# Fitting an antibody to the helical face of VapD

This site on the endoribonuclease VapD poses a mixed chemical problem. Long, positively charged lysine and arginine side chains sit among polar amides, small alanines and aromatic rings, so a binder has to cover greasy surface without leaving polar groups short of partners.

The target sequence is: MFAIAFDLVVADTTKNHPKGVAQAYADIRNTLTRFGFEWRQGSLYTTDKDDLANLFAAIMALKALPWFPASVRDIRAFKIEHWSDFTTLVKN

The starting binder is an antibody Fv: VH: QVQLVQSGAEVKKPGASVKVSCKASGYTFTDYFNHWVRQAPGQGLEWMGYIYPKYNTIKYNEKFKGKATMTSDTSASTAYMELSSLRSDDTAVYYCAREDISSGFALDYWGQGTTVTVSS VL: DIVMTQSPSTLSASVGDRVTITCKASQSVELFLAWYQQKPGKAPKLLISDADSLESGVPSRFSGSGSGTEFTLTISSLQPDDFATYFCQQNFYLPWTFGQGTKLEIK

Gains and losses in binding, like the structures behind them, are computed predictions that no measurement has confirmed. Numbering runs sequentially along each chain, and binder residues are marked heavy or light. Each mutant is built on the best design so far, called the reference.

## 1. Heavy Thr57→Val + light Glu30→Leu

Heavy Thr57 rests against target Phe35, while light Glu30 grazes target Ala26. Is binding preserved in this mutant? It is predicted to be preserved and improved, and both substitutions carry forward.

The new residues touch the same partners, so contacts alone don't explain the gain. Less polar side chains may suit these nonpolar neighbours, though neither substitution can claim the credit alone.

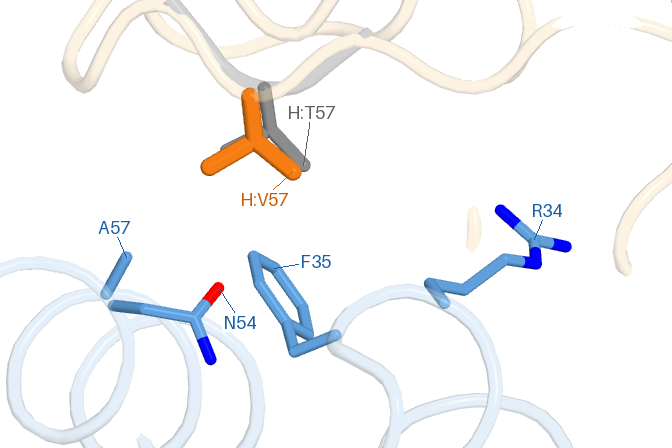
Heavy Thr57→Val near target Arg34, Phe35 and Ala57, with the old side chain gray, the new one orange and target residues blue. Throughout, dashed lines are the polar contacts of just the one model drawn; the text follows the consensus of the predictions, so the two can differ.

## 2. Heavy Phe105→His

Heavy Phe105 lies against target Asp27 and Asn30. Could histidine cost the binder some of its grip? Yes, the predicted grip loosens, and the reference stands.

The mutant cannot be placed reliably, so its contacts are unknown. A smaller, more polar ring may cover this stretch of helix less well.

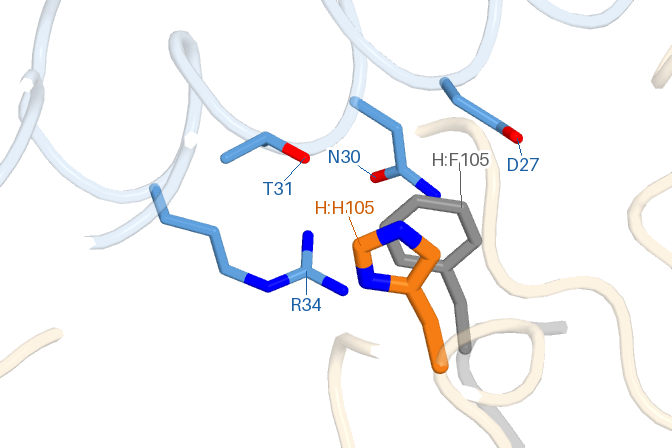
Heavy Phe105→His beside target Asp27, Asn30, Thr31 and Arg34.

## 3. Heavy Phe33→Gln + light Phe92→Trp

Heavy Phe33 presses on target Arg34 and Phe35, and light Phe92 on target Arg29 and Asn30. Is binding preserved, improved or reduced? It is sharply reduced in the prediction, so both phenylalanines stay.

No trustworthy bound arrangement emerges. Losing a ring beside target Arg34 could be responsible, as could crowding by the larger tryptophan.

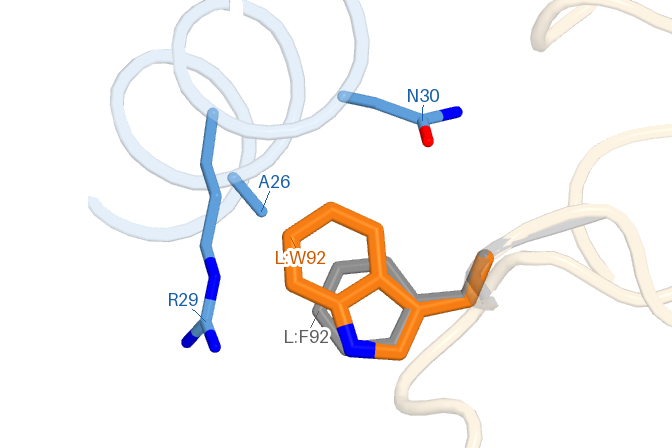
Light Phe92→Trp, overlaid on the reference's pose, with target Ala26, Arg29 and Asn30.

## 4. Light Ser53→Asp

Light Ser53 hydrogen-bonds to target Lys19. Would aspartate disrupt binding? No, it enhances predicted binding, and the mutant becomes the reference.

The hydrogen bond becomes a salt bridge. Alongside light Asp50 and Asp52, the new carboxylate probably builds a more welcoming acidic patch for the lysine. Elsewhere, light Leu31 now meets target Lys19, while heavy Tyr55 loses touch with target Met60.

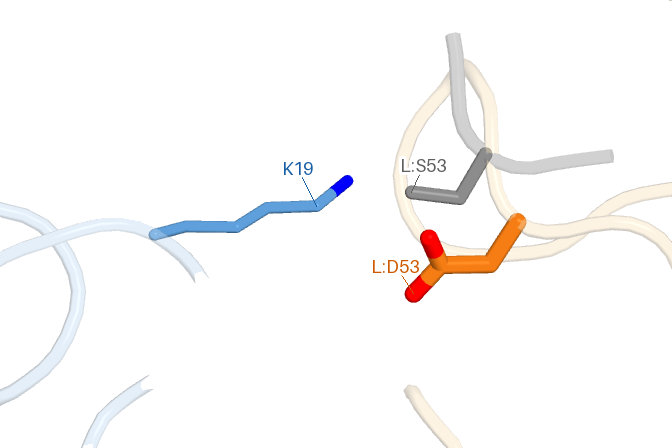
Light Ser53→Asp beside target Lys19.

## 5. Heavy Tyr50→His + heavy Tyr52→Gly

Heavy Tyr50 lies along target Arg34 and hydrogen-bonds to its backbone, while heavy Tyr52 meets target Phe35. Does binding survive both substitutions? No, it is predicted to fall steeply, and neither is kept.

The mutant's placement is too uncertain to read contacts from. Shrinking one ring and deleting another plausibly strips support from two adjacent target residues, and glycine may also loosen the binder's loop.

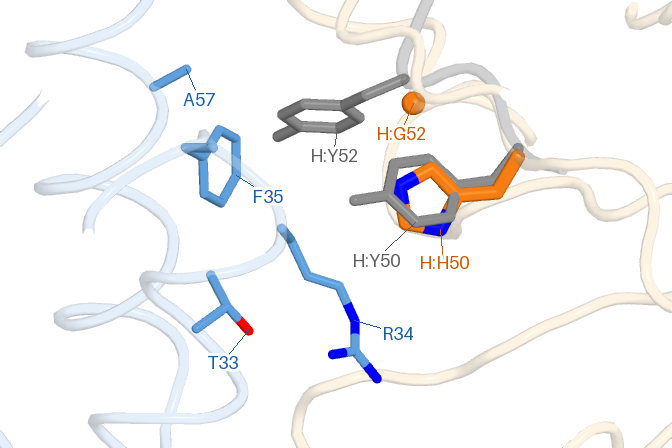
Heavy Tyr50→His + heavy Tyr52→Gly with target Thr33, Arg34, Phe35 and Ala57.

## 6. Light Leu31→Ala

Light Leu31 nestles against target Lys19 and Gln23. Could trimming it weaken the binder's hold? Yes, the modelled hold weakens, so leucine stays.

Alanine only brushes those two residues. Its methyl group seems too short to reach the carbon stems of these polar side chains.

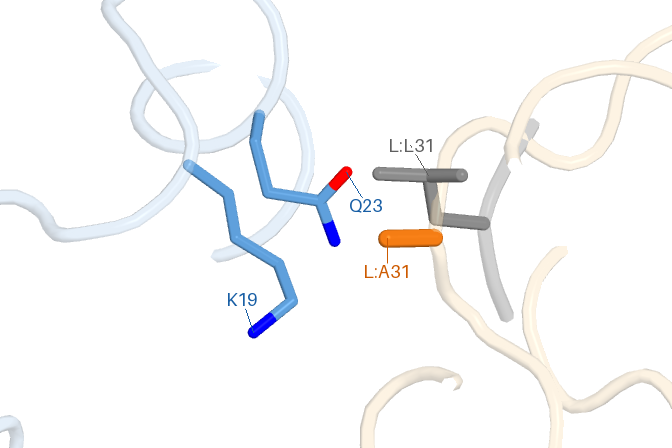
Light Leu31→Ala beside target Lys19 and Gln23.

## 7. Light Phe32→Ser + light Trp96→Met

Light Phe32 covers target Gln23, Ala26, Asp27 and Asn30, and light Trp96 leans on target Arg34. Does binding hold, rise or fall? It is predicted to rise, and this pair enters the reference.

Light Ser32 hydrogen-bonds to target Gln23, while light Met96 hardly reaches target Arg34. Light Leu31 also gains a backbone hydrogen bond to target Gln23, and light Phe92 settles against target Ala26. Removing bulk may let the light chain seat better, but the two substitutions' effects cannot be separated.

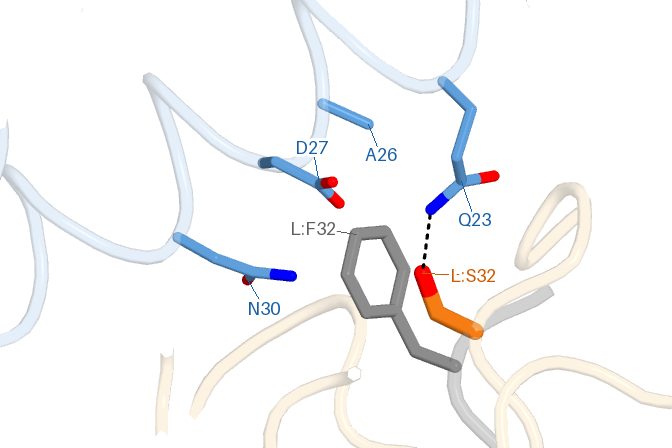
Light Phe32→Ser with target Gln23, Ala26, Asp27 and Asn30.

## 8. Light Leu31→Gly + light Asn91→Ser

Light Leu31 touches target Lys19 and has a backbone hydrogen bond to target Gln23. Light Asn91 has another to target Asn30. Would these substitutions disrupt binding? Yes, predicted binding suffers, and both are dropped.

Both backbone bonds survive, but the packing against target Lys19 disappears. That echoes the alanine result and suggests leucine's side chain matters, although serine may share the blame.

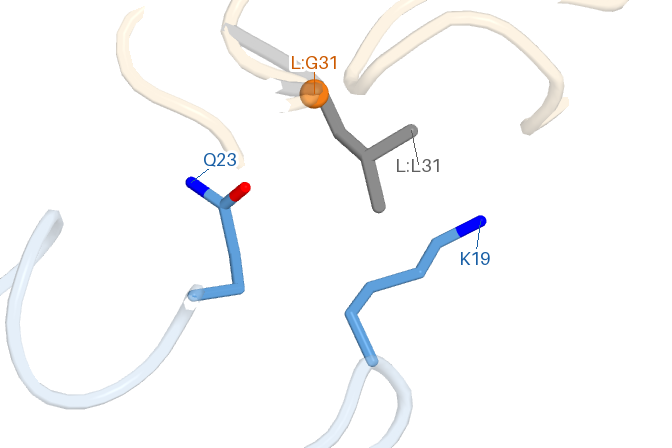
Light Leu31→Gly beside target Lys19 and Gln23.

## 9. Heavy Val57→Ile + light Phe92→Gln

Heavy Val57 touches target Phe35. Light Phe92 rests on target Ala26 and Arg29, with a backbone hydrogen bond to the latter. Can this mutant out-bind the reference? No, the prediction is a tie, and the reference stays.

Isoleucine keeps the contact with target Phe35. Glutamine leaves target Arg29 but touches target Ala26 and hydrogen-bonds to its backbone, and light Leu30 also meets that alanine. The gains may simply offset the losses.

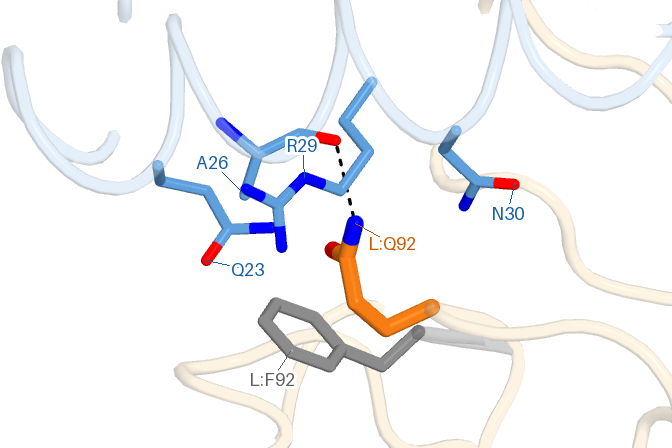
Light Phe92→Gln with target Gln23, Ala26, Arg29 and Asn30.

## 10. Heavy Ser102→Ala

Heavy Ser102 sits against target Pro66. Is binding preserved with alanine? Yes, predicted binding is essentially preserved, though the substitution is not adopted.

Alanine touches the same proline, suggesting that the serine hydroxyl adds little.

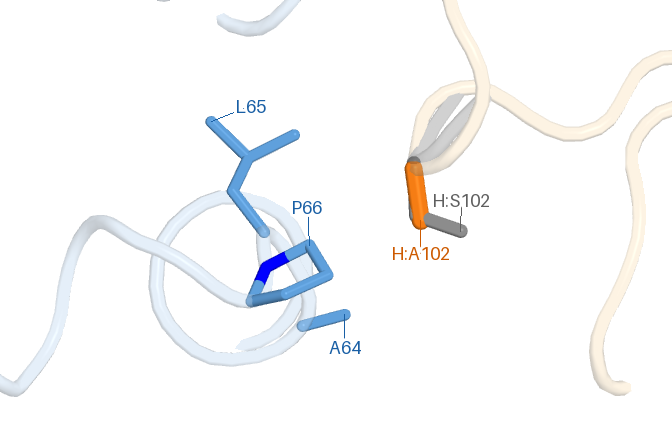
Heavy Ser102→Ala near target Ala64, Leu65 and Pro66.

## 11. Heavy Val57→Ile + light Ser32→Thr

Heavy Val57 contacts target Phe35, and light Ser32 hydrogen-bonds to target Gln23. Could enlarging both cost some grip? No, the computed grip stays about as before, and the reference is unchanged.

Both interactions persist, and light Asn91 gains a hydrogen bond to target Arg34. There seems to be room for an extra carbon at each position, without a net reward.

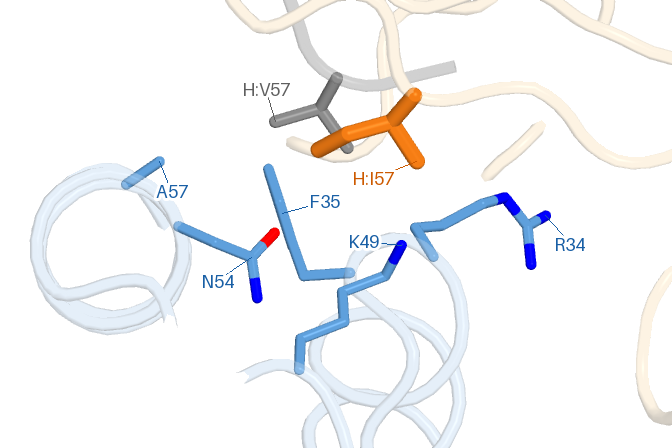
Heavy Val57→Ile with target Arg34, Phe35, Lys49 and Asn54.

## 12. Heavy Phe105→Tyr + light Asp53→Lys

Heavy Phe105 covers target Asp27 and Asn30, while light Asp53 forms a salt bridge with target Lys19. Is binding preserved, improved or reduced? The prediction is reduced binding, so neither substitution carries forward.

Tyrosine keeps the ring's contacts and adds hydrogen bonds to target Thr31 and the backbone of target Asp27. Light Lys53 finds no lasting partner. Reversing the charge beside target Lys19 is the likelier culprit, though tyrosine's own effect remains unknown.

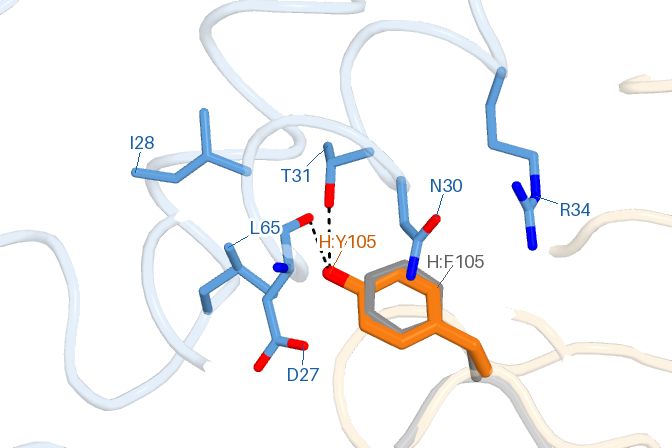
Heavy Phe105→Tyr with target Asp27, Asn30, Thr31 and Arg34.

## 13. Heavy Tyr50→Met

Heavy Tyr50 both flanks target Arg34 and hydrogen-bonds to its backbone. Would methionine disturb binding? Yes, modelled binding weakens, and tyrosine stays.

Methionine still lies against the arginine but loses the hydrogen bond. Greasy contact alone appears to be a poor replacement for a rigid ring carrying a hydroxyl.

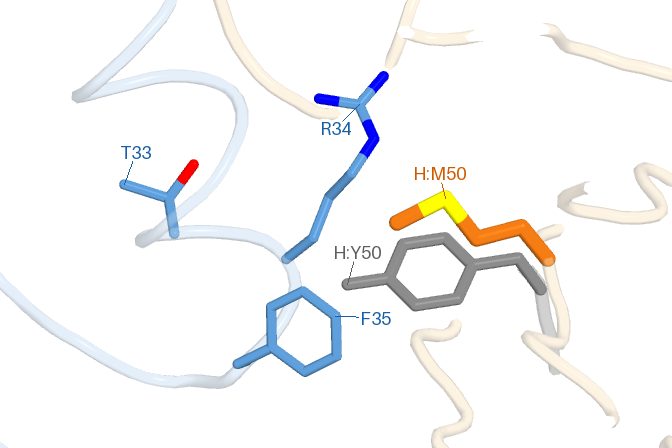
Heavy Tyr50→Met beside target Thr33, Arg34 and Phe35.

## 14. Heavy Tyr55→Thr

Heavy Tyr55 leans on target Phe56 and Ala57. Can the threonine mutant out-bind the reference? Yes, it is predicted to, and it becomes the new reference.

Threonine takes different partners, touching and hydrogen-bonding to target Asn54 and making a backbone hydrogen bond to target Lys49. Heavy Val57 now reaches that lysine too, heavy Tyr50 bonds to the backbone of target Thr33, and heavy Glu99 presses against target Arg34. The shorter side chain may let this part of the heavy chain move closer.

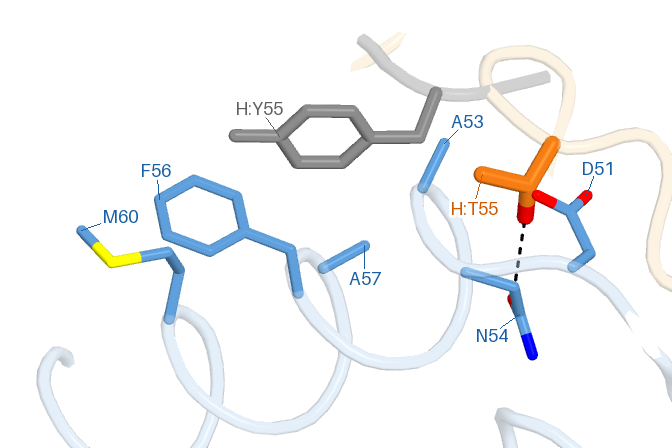
Heavy Tyr55→Thr with target Asp51, Asn54, Phe56 and Ala57.

## 15. Light Asn91→Ser + light Tyr93→Phe

Light Asn91 makes a backbone hydrogen bond to target Asn30, and light Tyr93 lies against target Arg29. Is binding preserved here? No, it is predicted to drop, and the reference holds.

Serine merely skims target Asn30 and Arg34, and phenylalanine scarcely meets target Arg29. Light Leu30 slips off target Ala22 and Gln23, although light Leu31 gains packing on that glutamine. The light-chain loops seem to shift, and either substitution could be the cause.

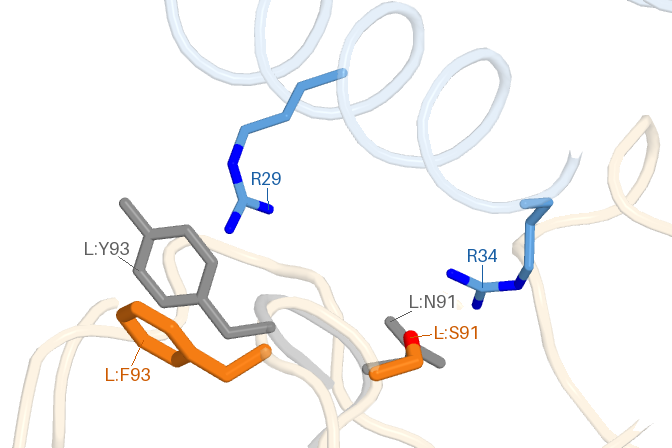
Light Asn91→Ser + light Tyr93→Phe with target Arg29 and Arg34.

## 16. Heavy Tyr52→Phe

Heavy Tyr52 rests on target Phe35. Could removing its hydroxyl loosen the grip? No, the expected grip is much the same, and the reference keeps tyrosine.

Phenylalanine maintains the contact, and light Asn91 picks up a hydrogen bond to target Arg34. The ring probably does the work at this position.

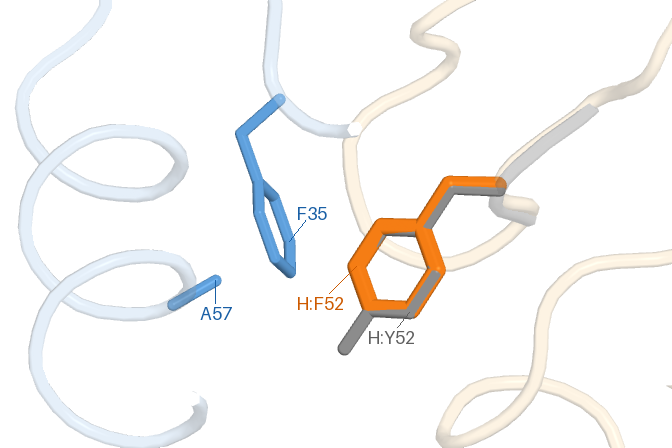
Heavy Tyr52→Phe beside target Phe35 and Ala57.

## What VapD wants from a binder

The best design is mutant 14, predicted to bind far better than the start. It carries heavy Tyr55→Thr + Thr57→Val and light Glu30→Leu + Phe32→Ser + Ser53→Asp + Trp96→Met.

Its sequence is: VH: QVQLVQSGAEVKKPGASVKVSCKASGYTFTDYFNHWVRQAPGQGLEWMGYIYPKTNVIKYNEKFKGKATMTSDTSASTAYMELSSLRSDDTAVYYCAREDISSGFALDYWGQGTTVTVSS VL: DIVMTQSPSTLSASVGDRVTITCKASQSVLLSLAWYQQKPGKAPKLLISDADDLESGVPSRFSGSGSGTEFTLTISSLQPDDFATYFCQQNFYLPMTFGQGTKLEIK

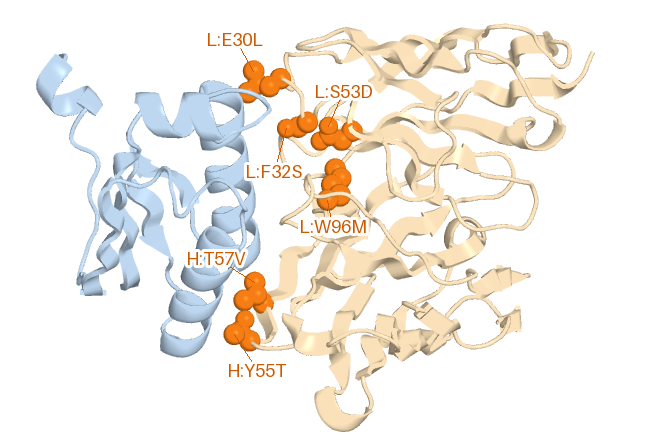
The final complex, with VapD pale blue, the binder pale orange and side chains that differ from the start as orange spheres.

Around target Arg34 and Phe35, the predictions favor aromatic rings at heavy positions 33, 50 and 52, alongside a salt bridge from heavy Glu99, which is never varied. Tyrosine is preferred to methionine at heavy 50, whereas tyrosine or phenylalanine serves at heavy 52, and valine or isoleucine at heavy 57. Heavy Phe105 covers the helix at target Asp27 and Asn30.

Around target Lys19, they favor an acidic patch that includes light Asp53, with leucine's reach at light 31. Small hydrogen-bonding side chains suit the target's amides: heavy Thr55 at target Asn54 and, on evidence from paired substitutions, serine or threonine at light 32 beside target Gln23.

The predictions argue against stripping the rings around target Arg34 and Phe35 from the heavy chain, putting histidine at heavy 105 or shortening light Leu31. Paired substitutions also caution against a positive charge at light 53, and against trimming light Asn91 and Tyr93 together.